The target is an ABC transporter ATPase from Bacteroidota.

Target sequence: MDYKPLFADLNDASDVWVYVSTEPLSDDQSQALLRSLATFSEGWSSHGRAVHAGYQIIDSQILILGAWIDGGDISGCGIDKSLHLIDGFAATHGFSWLDALSVVYRNTSNQLKVVSRPAFRQLVRNQTVTAETIVLDPTLRVLSDIRAGMLEKPASESWHSMVFQIPQLTAI

Starting binder: SHELRRELRRVIEEVRRAMEEKGIPRRYPGFYKFTQQYVQLAEEILENSEEDQFSENIKKMFVRRAIHELAKLLRILRQ

Every structure and binding change described here is a computational prediction, not an observation.

## Variant 1

Do the binder replacements p.Phe34His and p.Gln40Asp tend to improve or spoil binding?

Result: They are predicted to spoil it, so the starting design remains the incumbent, our best so far. In the binder's second helix, Phe34 rests against target Trp17, Leu83 and Arg141, while the smaller, more polar histidine keeps only Leu83. Asp40 loses the contact Gln40 makes with target Leu101. Either loss could be responsible.

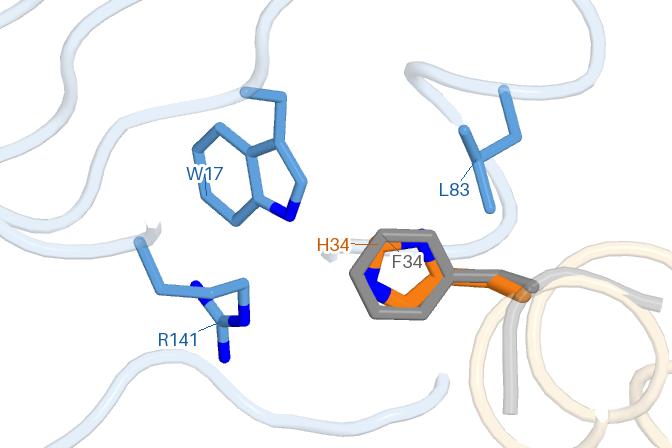
The p.Phe34His site with target Trp17, Leu83 and Arg141, showing the old side chain in gray, the new in orange and the target in blue. These views use one predicted model apiece and draw its polar contacts as dashes; the text goes by what most predictions agree on, which may be fewer bonds.

## Variant 2

Where does a variant with p.Glu44Ala and p.Ile76Val stand relative to the incumbent?

Result: Behind it, as modelled. Alanine in the second helix still touches target Val163 but cannot keep Glu44's salt bridge to target Arg117. In the third helix, Val76 settles against target Ser75, which isoleucine only grazes. The lost charge pair is a plausible cause, though this comparison cannot separate the replacements.

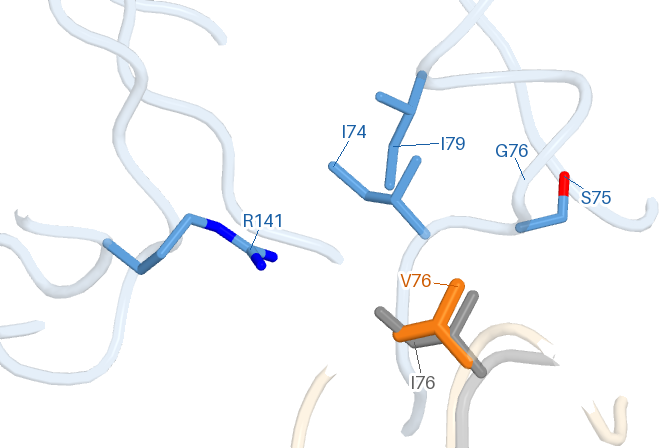
The p.Ile76Val site with target Ile74, Ser75, Gly76, Ile79 and Arg141.

## Variant 3

Are p.Pro29Lys and p.Arg75Ser harmful or helpful to the complex?

Result: Harmful, the prediction says. Lys29 finds no steady partner, and Ser75 gives up arginine's salt bridge to target Asp73. The binder shifts, and its Gly30 loses a backbone hydrogen bond to target Asp80. Proline's rigidity may help position the start of the second helix.

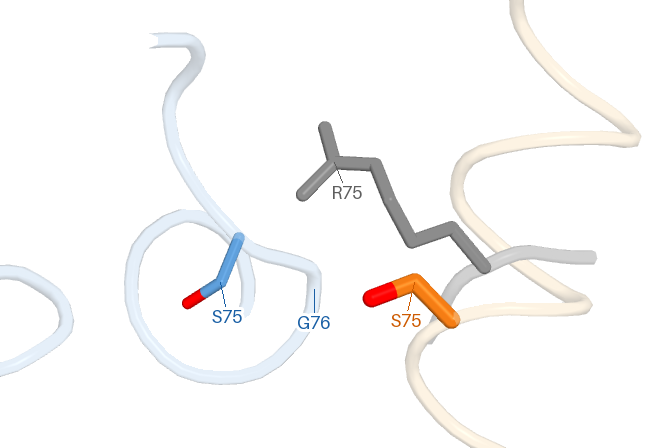
The p.Arg75Ser site near target Ser75 and Gly76, with the old binder laid onto the new pose.

## Variant 4

Would p.Ile76Val alone make a stronger or a weaker candidate?

Result: Neither; predicted binding seems equivalent, and the incumbent stays. Both side chains only brush the target around Ile74 to Ile79. This points to p.Glu44Ala as the likely liability in variant 2.

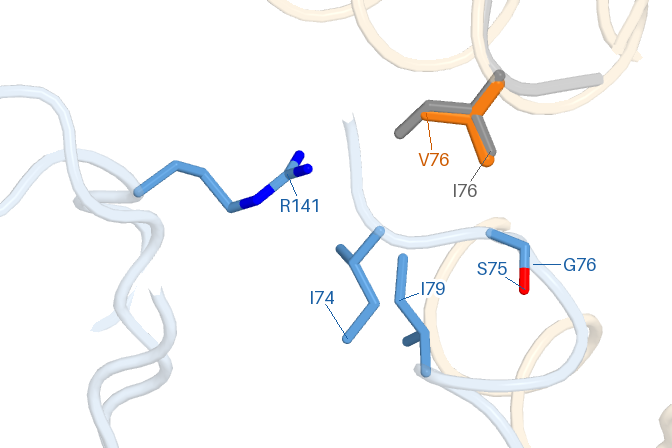
The lone p.Ile76Val replacement beside target Ile74, Ser75, Gly76, Ile79 and Arg141.

## Variant 5

Do p.Tyr28Lys and p.Glu69Asp tend to improve or spoil binding?

Result: They seem to do neither in the model, and are not kept. Lysine's long chain preserves the binder loop's contacts with target Cys77 and Asp80 and adds Gly76. The shorter Asp69 loses a salt bridge to target Arg141, while binder Arg65 gains one to target Asp137, perhaps compensating.

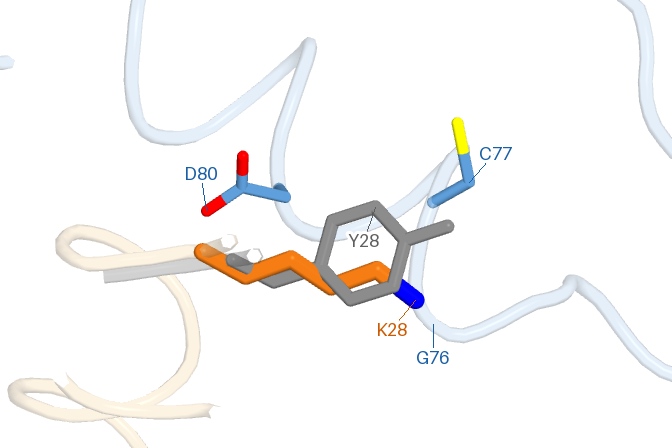
The p.Tyr28Lys site with target Gly76, Cys77 and Asp80.

## Variant 6

Where does p.Ile58Val stand relative to the incumbent?

Result: Ahead in predicted binding, so it becomes the new incumbent. In the third helix, both residues make only glancing contact with target Met162, and binder Asn48 actually loses contact with target Val163. The contacts do not explain the gain.

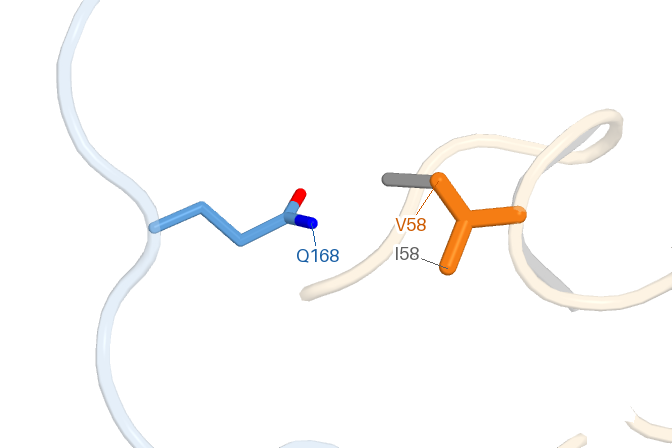
The p.Ile58Val site with target Gln168.

## Variant 7

Are p.Gly30His and p.Val58Tyr harmful or helpful?

Result: Helpful, by prediction, and both are carried forward. His30 keeps the backbone hydrogen bond to target Asp80, lies against target Asp80, Leu83, His84 and Asp87, and hydrogen-bonds to the last. Tyr58 reaches target Ser156 and Gln168, hydrogen-bonding to the Ser156 backbone and to Ser161. Both rings appear to fill unused space, though their shares are unresolved here.

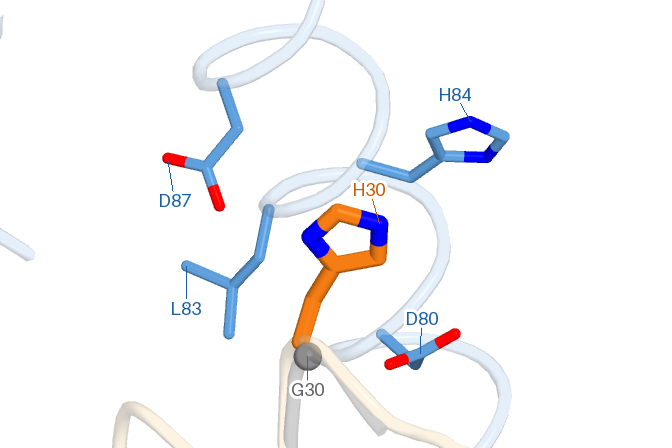
The p.Gly30His site with target Asp80, Leu83, His84 and Asp87.

## Variant 8

Would p.Glu51Pro with p.Glu69Arg make a stronger or a weaker candidate?

Result: Weaker, the model suggests. Arg69 gains a salt bridge to target Asp137 and a hydrogen bond to target Thr139, but Pro51 loses the binder loop's contact between Glu51 and target Gln165. Proline may also strain that loop. New bonds do not guarantee a net gain.

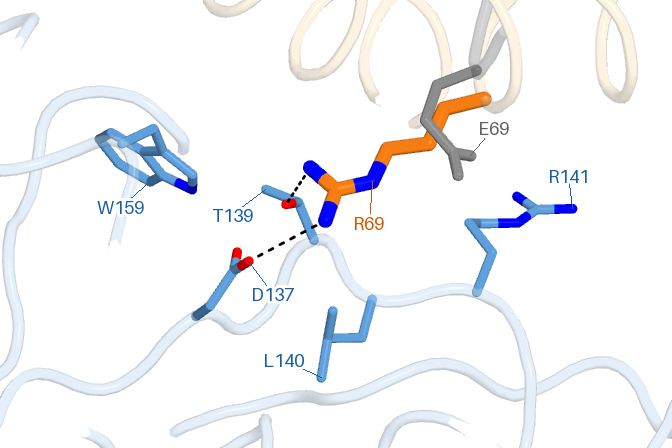
The p.Glu69Arg site with target Asp137, Thr139 and Arg141.

## Variant 9

Do p.Tyr58Asp and p.Arg65Tyr tend to improve or spoil binding?

Result: They are predicted to spoil it severely. The short Asp58 loses tyrosine's packing and hydrogen bonds around target Ser156, Ser161 and Gln168. Tyr65 removes a positive charge near target Lys153 and hydrogen-bonds to target Thr139, yet the pair fails to match the incumbent. Suspicion falls on position 58, without proof.

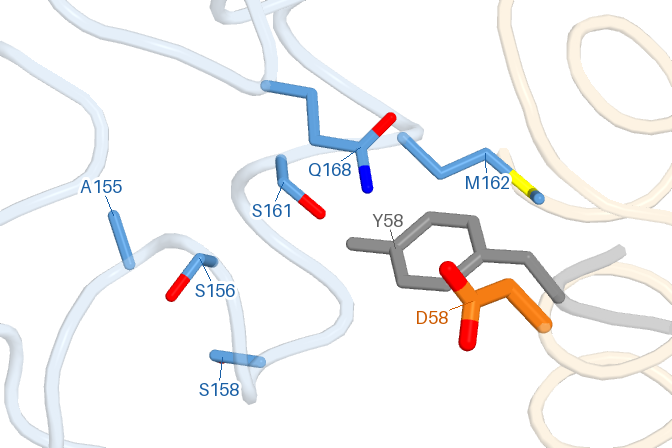
The p.Tyr58Asp site with target Ser156, Ser161, Met162 and Gln168.

## Variant 10

Where does a variant with p.His30Phe and p.Arg65Met stand?

Result: Level with the incumbent in the prediction, so nothing changes. Phe30 covers the same target residues as histidine without the hydrogen bond to Asp87, suggesting that ring packing matters more than that bond. Met65 removes the like charge near target Lys153 but finds no stable contact.

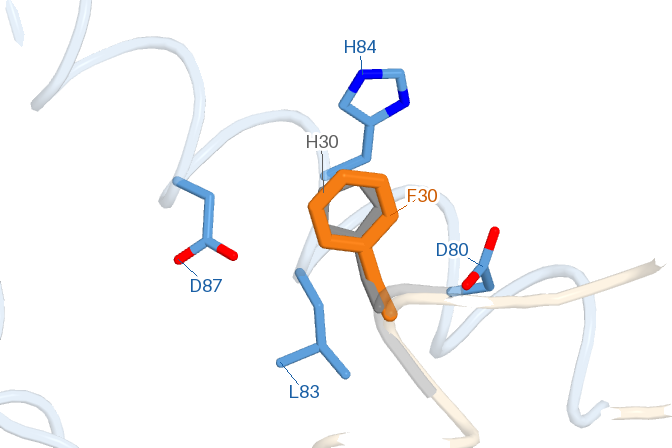
The p.His30Phe site with target Asp80, Leu83, His84 and Asp87.

## Variant 11

Is p.Tyr58Val alone harmful or helpful?

Result: Harmful to predicted binding. Valine merely skims target Met162, giving up the hydrogen bonds to target Ser156 and Ser161 and the packing against Gln168. This single replacement shows that Tyr58 contributes in its own right, probably through its reach and its hydroxyl.

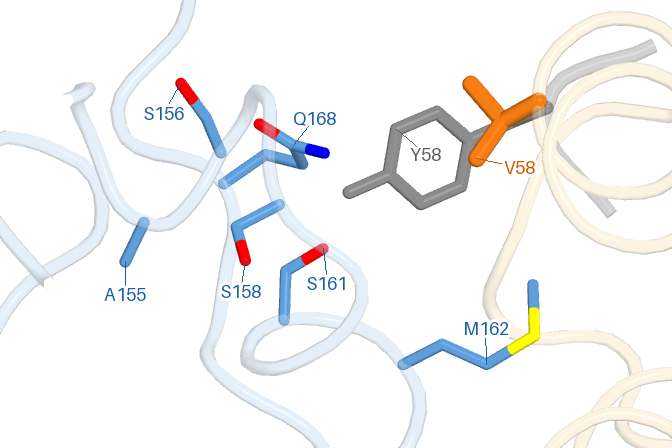
The p.Tyr58Val site with target Ser156, Ser161, Met162 and Gln168.

## Variant 12

Would p.Glu44Phe with p.Phe54Tyr make a stronger or a weaker candidate?

Result: Much weaker, as computed. Phe44 lies against target Arg117, Val163 and Phe164 but forfeits the salt bridge, as alanine does. In the binder loop, Phe54 contacts target Ser161, Met162, Gln165 and Gln168, whereas tyrosine retains only Gln168, perhaps because its hydroxyl does not fit. Both replacements could contribute.

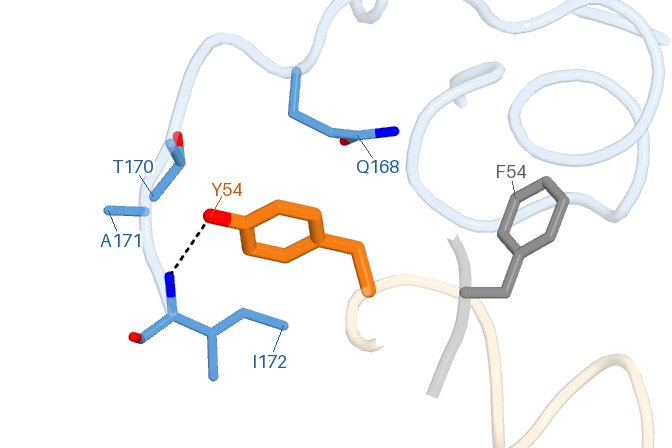
The p.Phe54Tyr site near target Gln168 and Ile172, with the old binder laid onto the new pose.

## Variant 13

Does p.Leu73Val tend to improve or spoil binding?

Result: It tends to spoil it in the model. Both residues scarcely reach target Arg141, so local contacts offer no explanation. Valine suits helices less well than leucine and may unsettle the third helix.

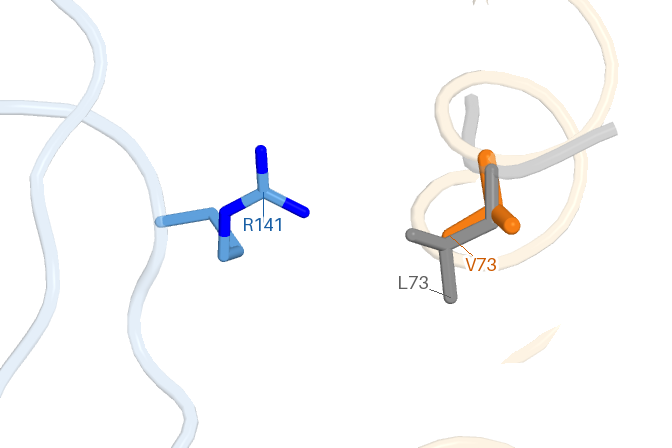
The p.Leu73Val site with target Arg141.

## Variant 14

Where does a variant with p.Tyr38Asp and p.Glu47Ala stand?

Result: Ahead, by prediction, and it takes over as incumbent. In the second helix, Asp38 trades tyrosine's packing and its hydrogen bond to the target Thr139 backbone for a salt bridge with target Arg141. Binder Phe34 gains a backbone hydrogen bond to that arginine and contact with target Tyr19, and binder Lys33 pairs with target Asp87. Position 47 has no steady target contact either way. Charge pairing is the likelier explanation, but it is not isolated.

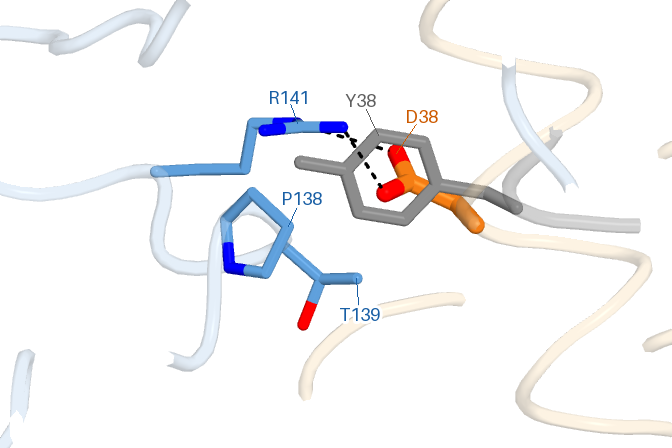
The p.Tyr38Asp site with target Pro138, Thr139 and Arg141.

## Variant 15

Are p.Gln40His and p.Ile45Val harmful or helpful?

Result: Harmful, according to the model. His40 still meets target Leu101 and Val45 still meets target Met162, so the contacts leave this unexplained. Subtler losses of fit or helix stability are possible.

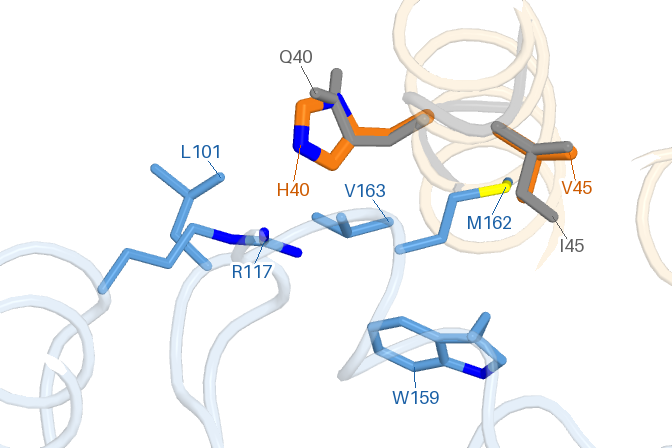
The p.Gln40His and p.Ile45Val sites with target Leu101, Trp159 and Met162.

## Variant 16

Would p.Asn48Tyr with p.Ser55Tyr make a stronger or a weaker candidate?

Result: Far weaker in predicted binding. Tyr48 stays against target Met162 and Val163 but swaps a hydrogen bond to Gln165 for one to the Val163 backbone. Tyr55 touches target Gln168 but loses serine's backbone pairing with target Ile172. Farther away, binder Phe34 and Gln37 lose their hydrogen bonds to target Arg141, suggesting that the added bulk disturbs the overall fit.

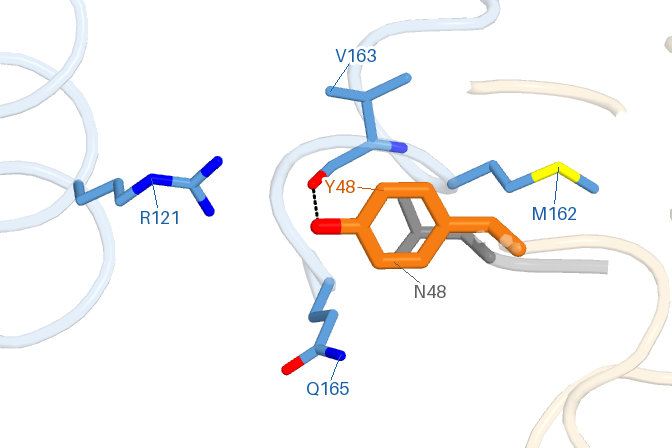
The p.Asn48Tyr site with target Arg121, Met162, Val163 and Gln165.

## Variant 17

Do p.Pro29Lys and p.Phe62Met tend to improve or spoil binding?

Result: They are predicted to spoil it badly. Phe62, in the third helix, sits against target Ser158, Trp159 and Met162, while flexible methionine holds none of them. Lys29 gains a backbone hydrogen bond to target Asp80, but the binder shifts, as it does in the other Lys29 variant. Both the ring and the proline may matter.

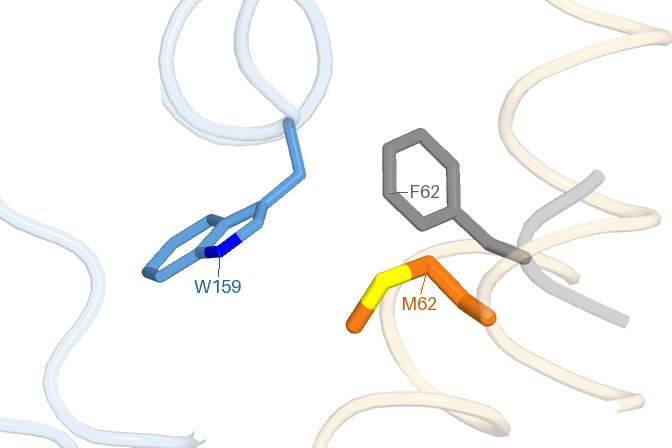
The p.Phe62Met site near target Trp159, with the old binder laid onto the new pose.

## What the target wants

The best design overall is variant 14, predicted to bind far better than the start. It carries p.Gly30His, p.Tyr38Asp, p.Glu47Ala and p.Ile58Tyr.

Final binder: SHELRRELRRVIEEVRRAMEEKGIPRRYPHFYKFTQQDVQLAEEILANSEEDQFSENYKKMFVRRAIHELAKLLRILRQ

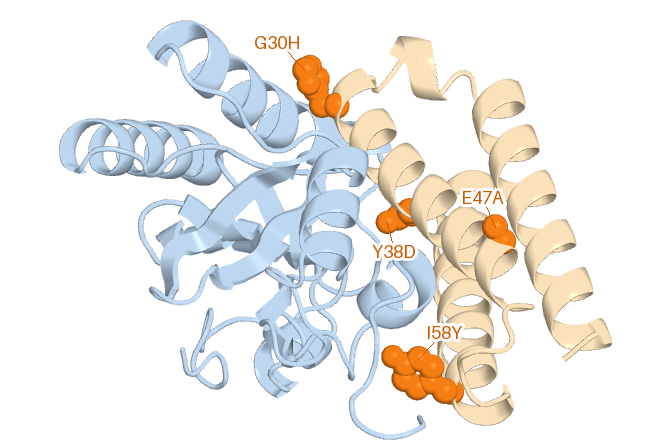
The final complex, with the target in pale blue, the binder in pale orange and side chains that differ from the start as orange spheres.

The predictions favor aromatic rings on two target patches. On one, binder Phe31, Phe34 and a ring at position 30 cover the surface around target Trp17, Ile79 and Leu83. On the other, binder Phe54, Tyr58 and Phe62 engage the stretch from target Ser156 to Ile172. Tyr58 has the most direct support, since most other replacements come in pairs.

They also favor acidic side chains at binder positions 38 and 44, facing target Arg141 and Arg117, and small polar residues at 48 and 55. Binder position 76 tolerates valine, and positions 28 and 65 appear somewhat flexible. The models argue against giving up Phe34, Tyr58 or Phe62, removing the charge at 44, replacing Pro29 with lysine, shortening Leu73 to valine, or crowding positions 48 and 55 with tyrosines.